The binding site on this DUF4178 domain-containing protein from Bacillaceae posed a problem of charge. Its strands and loops were crowded with aspartate and glutamate and offered only a few aromatic or aliphatic side chains. Carboxylates are well solvated, so any partner that covers them has to make up for the water it displaces.

The target sequence was: MSLFSRIFKKKEKEIEEVKERNFFNIRIDDIVTYDLEDYQVSGKLIYKDGGYEWLAYQLVGATETIWLSVEMDDELELAIYKSSKEKLTQPIPNKVTINKTEYILEEKGTATVQGEGRGKNVHGQEVKYFDFVNQSEDQFLSVEVWGSEVEVSEGHEIEGYEIKVIAAS

The starting design, a helical minibinder of 76 residues, was: SSSGGGSAAKIAELEKRVKKLKREKKRYFYRMREVIKQMDAEGPSPALEAELATLKANFMAVRKIYLAVKEELAQQ

In silico complex, binder last:
């Protein structure tokens, strides 16, 4: 075996041996366990805004669908979102009240989206995003405008130990 | 730990403080991102560079306190 072959083989083995799932490399059909429930990953969205990037995973469980949001600023940040029945129209206000919870706009912008799995339905599209927090800053409201469609979700931050990822393959 | 009245109260206060500091830190980060996007669109200027420098300083100051409180909480 030549030195060149050993170098490439070792390098390839190191790449292949880094196969552990983390929150950035979850794939369609992986299993995510959260709050004692198992969810199959059915969609993945990659948002890009001015060189900034974050992910959302669609998690389909037995009784509900939720979303895992993943962002890396100066540290890893995770959140779980669930669809809200609240209906909002444009223009999106700076203050939104849902079931007596008041949310104040924290950040907004426009992102381009890459979608995989069920997320393919929005692949290549542009989304306007509006991120809100409540007064105690422990509950989130996410509003996304896809053309004329307004989607509303409520969420909260989680820690990495609250979820477990099981690779499908 | 939730055992002992004083220790449980301290843990609860530290947890609340971590959450507030984290949101404050993130708001500075988002403002910095908006200034950078504006500089990319319009070109840099002394006003934008000064605003960014102030936001960086504020972000780092809050982040330092945030990390210290997180470390204190982790040692409870």
């Amino acid at each position: 075996m030549s030195l060149f072959s050993r170098i490439f083989k070792k390098k390839e083995k190191e790449i292949e041996e880094v196969k552990e799932r983390n929150f950035f490399n979850i794939r369609i059909d992986d299993i995510v366990t959260y709050d004692l429930e198992d969810y199959q990953v059915s969609g993945k969205l990659i948002y890009k805004d001015g060189g900034y990037e974050w992910l959302a995973y669609q998690l389909v469980g037995a009784t509900e669908t939720i979303w895992l949001s993943v962002e890396m600023d100066d540290e890893l940040e995770l959140a779980i979102y669930k669809s809200s029945k609240e209906k909002l129209t444009q223009p999106i206000p700076n203050k939104v009240t849902i079931n007596k919870t008041e949310y104040i706009l924290e950040e907004k912008g426009t992102a381009t989206v890459q979608g995989e799995g069920r997320g393919k339905n929005v692949h290549g599209q542009e989304v306007k995003y509006f991120d809100f927090v409540n007064q105690s800053e422990d509950q989130f409201l996410s509003v996304e405008v896809w053309g004329s469609e307004v989607e509303v979700s409520e969420g909260h931050e989680i820690e990495g130990y609250e979820i477990k990822v099981i690779a499908a393959s | 730990s939730s055992s002992g009245g004083g220790s449980a109260a301290k843990i609860a206060e530290l947890e609340k403080r971590v959450k507030k500091l984290k949101r404050e830190k993130k708001r500075y980060f988002y403002r910095m991102r908006e200034v950078i996007k504006q500089m990319d669109a319009e070109g840099p200027s002394p006003a934008l560079e000064a605003e960014l420098a102030t936001l960086k300083a504020n972000f780092m100051a809050v982040r330092k306190i945030y990390l210290a409180v997180k470390e204190e909480l982790a040692q409870q």

All structures here were modelled, and every effect on binding was a computational judgement of the predicted interface, not a measurement.

The binder's first helix presented Lys22, Arg23, Lys25, Lys26, Arg27, Arg33 and Lys37 to the target's carboxylates, with Phe29 and Tyr30 among them. Its second helix met the target's loop at Asp74 and Glu75 through Phe59, Arg63, Tyr66 and Lys70. Each mutant was built from and compared with the parent, meaning the best design up to that point.

The first mutant combined K26E with R63Y and was expected to weaken the complex greatly. In the parent, Lys26 on the first helix formed salt bridges with the target's Glu71, Asp73 and Glu77, while Arg63 on the second paired with Asp74. The mutant could not be placed on the target with confidence, so its contacts were unknown. A glutamate in that cluster of acids would plausibly turn attraction into repulsion, although this mutant could not separate the two swaps.

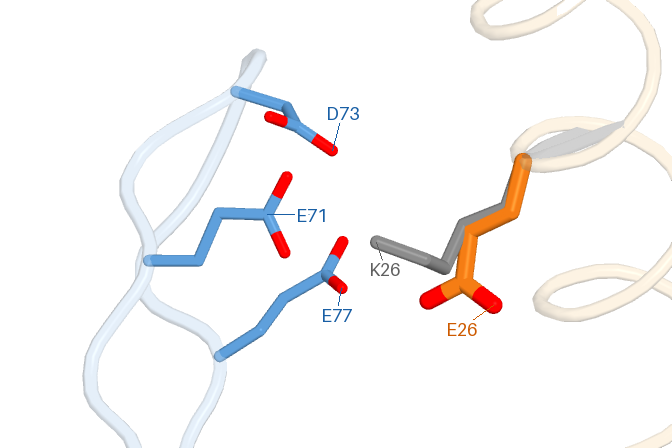
K26E near the target's Glu71, Asp73 and Glu77, with the mutant laid onto the parent's pose and, as in all close-ups, the old side chain gray, the new one orange and target residues blue. Dashes in these pictures mark polar contacts in a single prediction; the text goes by what most predictions agree on, which may be fewer bonds.

R63Y alone weakened predicted binding. The salt bridge to the target's Asp74 disappeared, and the tyrosine only grazed that residue. Contacts also shifted along the first helix, where Arg23 lost its bridge to the target's Glu106 and Lys37 gained one to Glu107. A neutral ring was apparently a poor substitute for a guanidinium here. The milder penalty also suggested that K26E had added substantially to the previous loss.

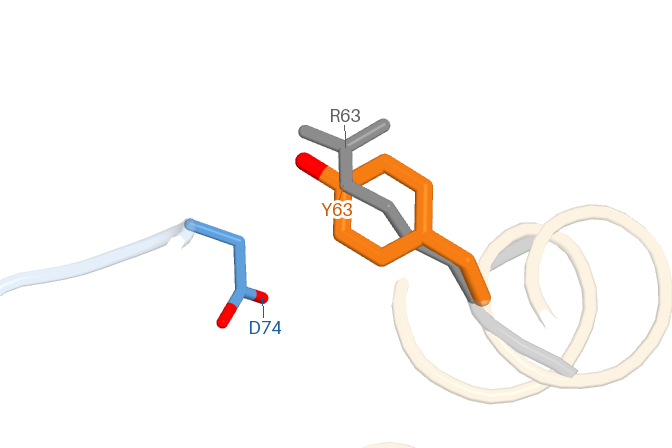
R63Y beside the target's Asp74, with the parent laid onto the mutant's pose.

Following K19I, the complex showed improved binding in the model. Lys19, on the first helix, had made only glancing contact with the target's loop residues Glu137 and Asp138. Isoleucine packed against both, and the binder's neighbouring Lys20 settled against Ser136 and Glu137. Even acidic residues have methylene groups to pack on, and a compact, branched side chain may have used them better than a flexible lysine that formed no salt bridge. This mutant became the parent.

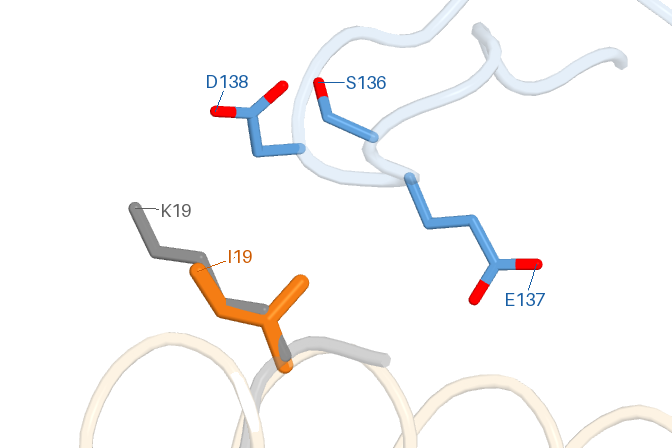
K19I with the target's Ser136, Glu137 and Asp138.

K56N was expected to leave the complex essentially unchanged. Lys56, on the second helix, had donated a hydrogen bond to the backbone of the target's Ile7 and lain against Ile7 and Phe8. The shorter asparagine held no lasting contact. These interactions near the target's N-terminus therefore seemed to contribute little, and the parent was retained.

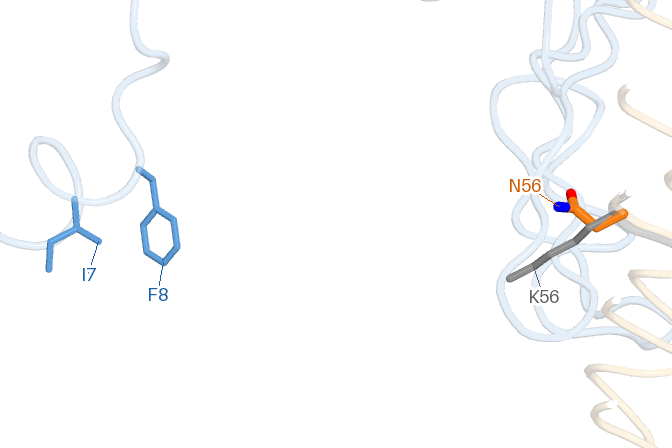
K56N with the target's Ile7 and Phe8.

E24A improved predicted binding. Neither the glutamate nor the alanine at this first-helix position made a persistent contact with the target, so the contacts offered no explanation. Alanine favours helix formation, and the swap also removed a negative charge from a segment approaching an acidic surface; either effect might have helped. E24A joined K19I in the parent.

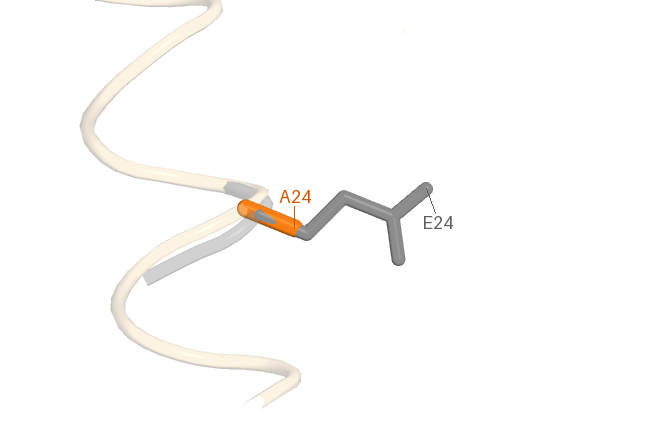
E24A on the binder, with no target residue near enough to be drawn.

Following R23Y, the modelled complex showed impaired binding. In this parent, Arg23 bridged to the target's Glu77 and Glu106 and packed against Glu137 and Phe140. Tyrosine hydrogen-bonded to Glu106 and lay against it, Val133 and Glu137, but could offer no ion pair. The binder's Lys26 also lost its bridges to Glu71 and Asp73, pairing with Glu157 instead. The ring's contacts apparently did not repay the missing charge and the disturbance nearby.

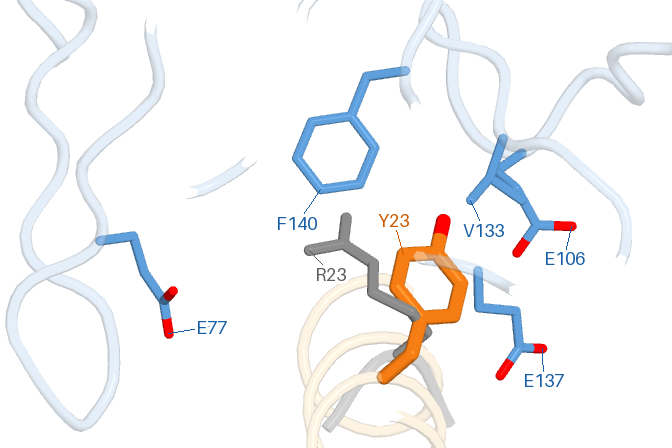
R23Y among the target's Glu77, Glu106, Val133, Glu137 and Phe140.

Together, R27M and Y30R were expected to weaken the complex severely. Arg27, on the first helix, had formed salt bridges with the target's Glu106 and Glu137, whereas methionine found no stable partner. One turn along, the new Arg30 packed on Glu106 and Glu107 as tyrosine had, without forming a salt bridge. The binder's Ile19 and Lys20 also lost contacts with the loop from Gln135 to Glu137. Moving the positive charge along the helix thus seemed not to preserve its function, though neither swap was tested alone.

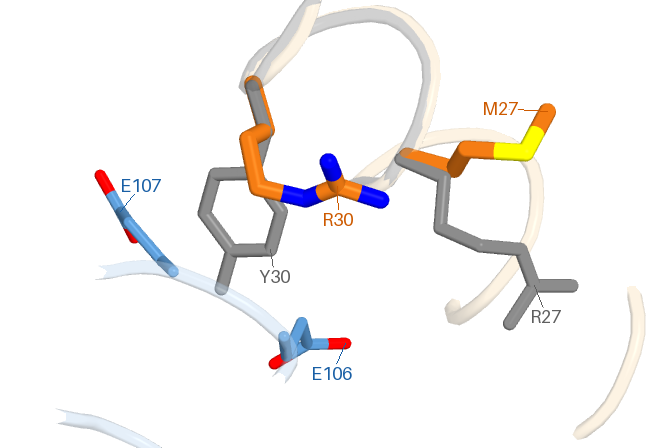
R27M and Y30R with the target's Glu106 and Glu107, the parent being laid onto the mutant's pose.

The pair K26A and R27E sharply weakened predicted binding, and the model found no reliable placement for the mutant. Alanine removed the amine that had engaged the target's Glu71, Asp73 and Glu77, while glutamate put a negative charge where arginine had paired with Glu106 and Glu137. Lost attraction and added repulsion at the middle of the interface were the likely causes, in unknown proportion.

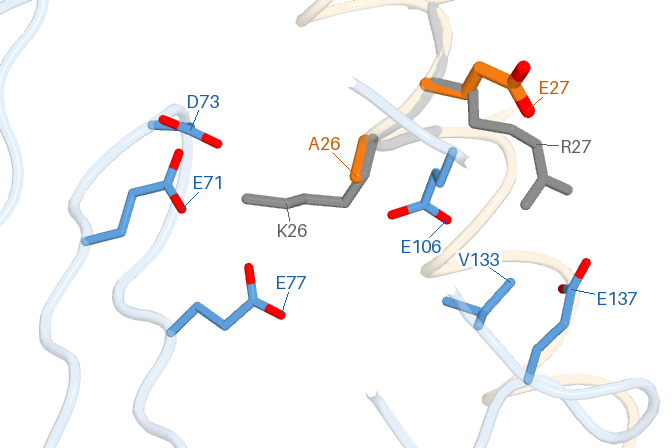
K26A and R27E near the target's Glu71, Asp73, Glu77, Glu106 and Glu137, with the mutant laid onto the parent's pose.

Following F29L and K37E, the complex showed poorer predicted binding. Leucine packed against the target's Asp73 much as phenylalanine had. Farther along the first helix, however, the salt bridge from Lys37 to the target's Asp49 gave way to a close approach of like charges. The charge reversal was the more obvious suspect, but a cost from losing the aromatic ring could not be excluded.

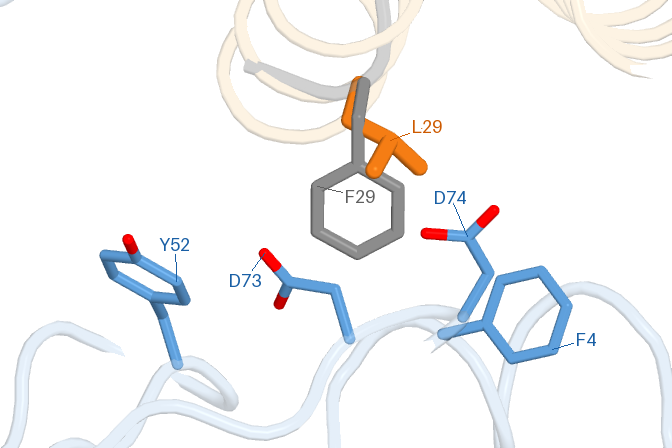
F29L with the target's Phe4, Tyr52, Asp73 and Asp74.

R33A with E34R was expected to leave the complex about as stable as before. Arg33 had packed on the target's Tyr52 and bridged to Glu107, whereas alanine merely brushed Leu3. Next door, Glu34 had sat close to the like-charged Asp49 of the target, and arginine formed a salt bridge there along with a hydrogen bond to Tyr129. The binder's Tyr30 shifted its packing from Glu106 to Tyr52. A loss and a gain may have cancelled, and neither swap was carried forward.

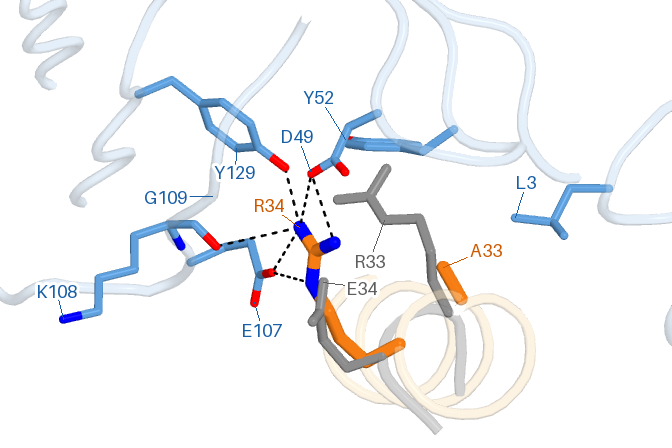
R33A and E34R with target residues including Leu3, Asp49, Tyr52, Glu107 and Tyr129.

E15K had no appreciable effect on predicted binding. This first-helix position made no sustained contact with the target as either glutamate or lysine. Making the binder more positive was apparently not enough when the new charge had no partner, and the parent stayed as it was.

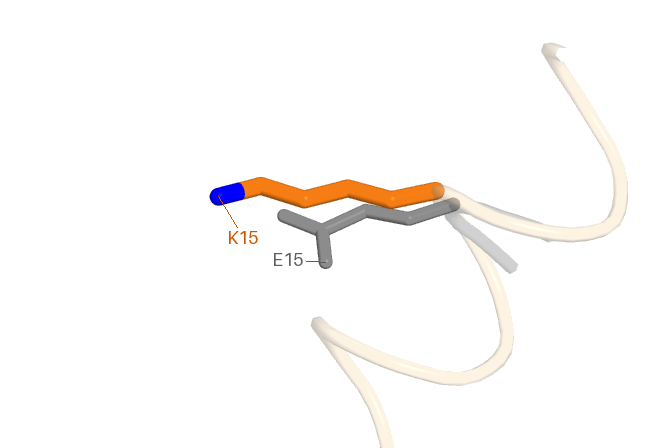
E15K on the binder, with no target residue within drawing range.

Following F29H and E34Q, the modelled complex showed improved binding. Phe29 had simply rested against the target's Asp73, while histidine formed a hydrogen bond with it. Glutamine only skimmed the target's Lys108, but it removed the carboxylate that had faced Asp49. The binder's Tyr30 gave up packing on Glu106 and gained a hydrogen bond to the backbone of Lys108, and Arg63 added packing on Asp74. Both swaps made chemical sense against an acidic surface, though neither could be credited separately. Both entered the parent.

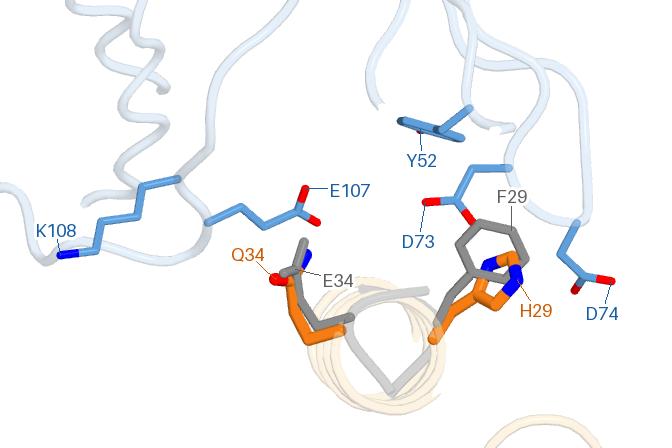
F29H and E34Q with the target's Tyr52, Asp73, Asp74, Glu107 and Lys108.

The combination of K20Y and Y66K was expected to weaken the complex. Lys20 had hydrogen-bonded to the backbone of the target's Gln135 and packed on Ser136 and Glu137; tyrosine scarcely reached Glu137. On the second helix, Lys66 formed a salt bridge to the target's Glu75 in place of tyrosine's hydrogen bond and packing, but the binder's Lys22 and Lys70 lost their own bridges to that residue. The new lysine may simply have competed for an occupied carboxylate while the hold on the other loop loosened.

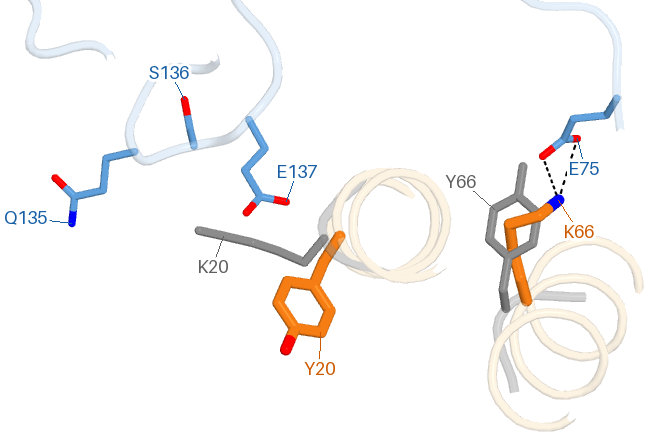
K20Y and Y66K with the target's Glu75, Gln135, Ser136 and Glu137.

G4S made no real difference to predicted binding. The position lay near the binder's N-terminus, where neither glycine nor serine engaged the target in any lasting way. The added hydroxyl presumably faced solvent, and the swap was not kept.

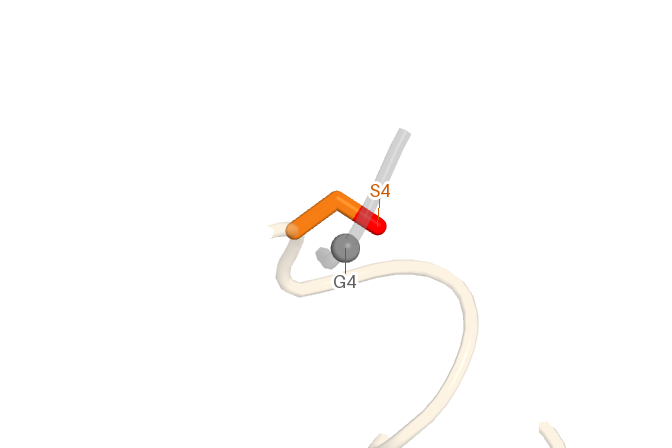
G4S on the binder, with no target residue close enough to appear.

Following K26Y, the complex showed weaker binding in the model. Tyrosine packed on the target's Asp73 but replaced none of the lysine's salt bridges to Glu71, Asp73 and Glu77. The binder's Arg23 picked up a bridge to Glu77, apparently without making up the difference. This single swap supported what the paired swaps at position 26 had only suggested, that the acidic cluster favoured a cation.

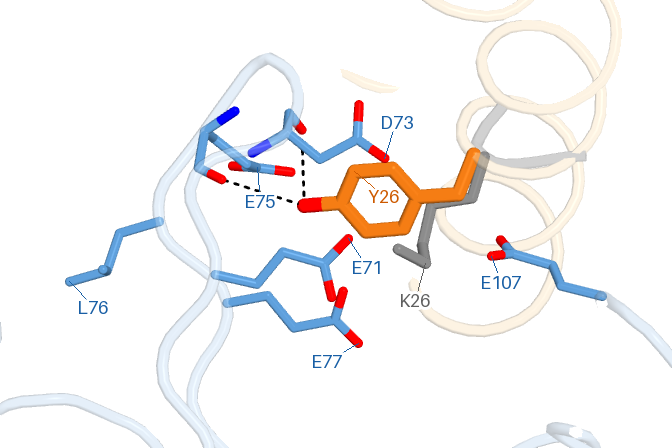
K26Y among target residues including Glu71, Asp73, Glu75 and Glu77.

R23Y, now made in the parent carrying His29 and Gln34, was expected to weaken the complex. Arginine's salt bridge to the target's Glu106 and its packing on Phe140 were lost, and tyrosine lay against Val133 and Glu137, this time with no hydrogen bond. The binder's Ile19 and Lys20 also shed packing on the loop from Ser136 to Asp138. The same outcome in two backgrounds pointed to a preference for arginine's charge and reach over a ring.

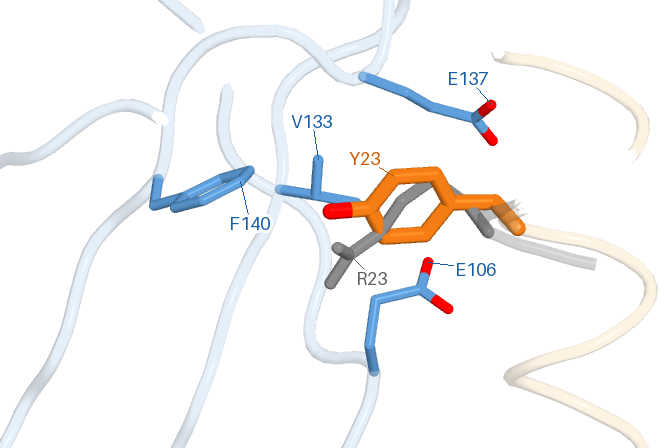
R23Y with the target's Glu106, Val133, Glu137 and Phe140.

R33Y together with F59Y reduced predicted binding. Tyr33 packed on the target's Gly51 and Tyr52 but lacked the salt bridges that arginine made in this parent to Asp73 and Glu107. On the second helix, Tyr59 hardly met the target's Asp74, against which phenylalanine had packed. New contacts from the binder's Tyr30 to Tyr52 and Tyr129 did not appear to compensate. Unlike the earlier mutant lacking Arg33, this one had no replacement cation at position 34, which might explain the difference, although F59Y could also have been responsible.

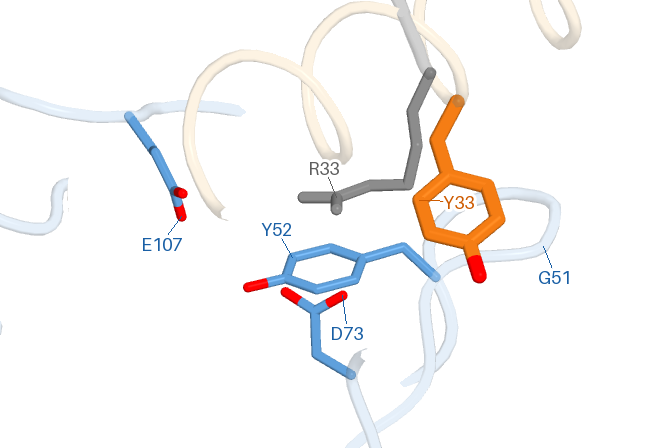
R33Y with the target's Gly51, Tyr52, Asp73 and Glu107.

Following A47V, the complex showed essentially unchanged predicted binding. This second-helix position had no regular contact with the target before or after the swap. The extra bulk seemed to be tolerated without benefit, and the parent was retained.

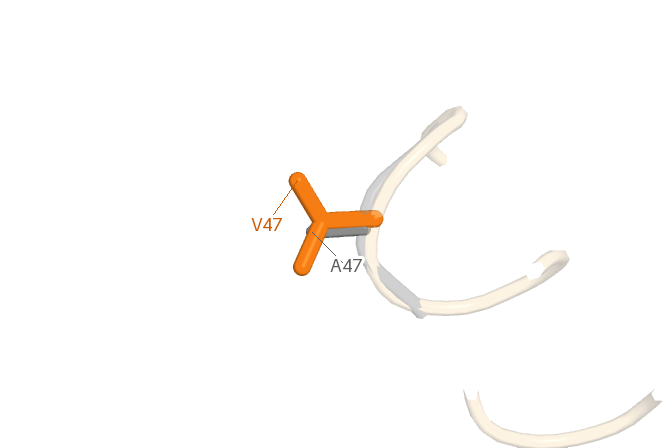
A47V on the binder, with no target residue near enough to be shown.

The best design overall carried K19I, E24A, F29H and E34Q. It had a confidently modelled interface and was predicted to bind far better than the starting design.

Its sequence was: SSSGGGSAAKIAELEKRVIKLKRAKKRYHYRMRQVIKQMDAEGPSPALEAELATLKANFMAVRKIYLAVKEELAQQ

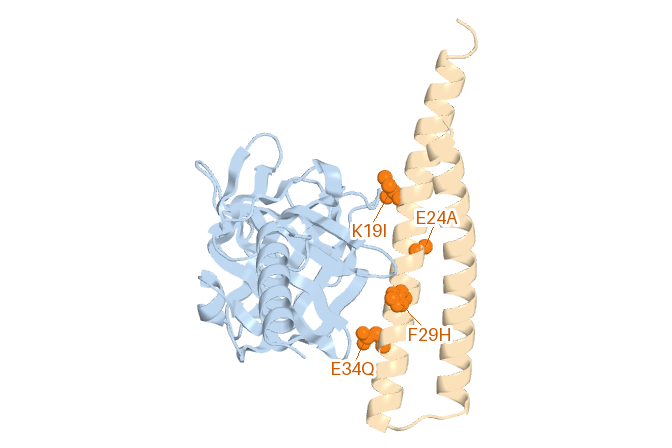
The whole final complex, with the target pale blue, the binder pale orange and the side chains that differ from the start as orange spheres.

The predictions favoured a binder that placed long, cationic side chains directly against the target's carboxylates. Single swaps supported Lys26 at the cluster of Glu71, Asp73 and Glu77, Arg23 at Glu106, and Arg63 at Asp74. Paired swaps suggested the same for Arg27 between Glu106 and Glu137, Lys37 at Asp49, and an arginine at position 33 or 34. The binder's Lys22, Lys25 and Lys70 also formed salt bridges, but were never varied.

Around this charged core, the predictions favoured isoleucine at binder position 19 to pack on the target's Glu137 and Asp138, and alanine over glutamate at 24. A hydrogen-bonding histidine at 29 was favoured in combination with a neutral glutamine at 34. Lys20, Tyr30, Phe59 and Tyr66 completed the interface, and were changed only in double mutants that fared worse. The changes to avoid were acids facing the target's acids and tyrosine in place of a salt-bridging lysine or arginine, while added positive charge without a partner brought no predicted gain.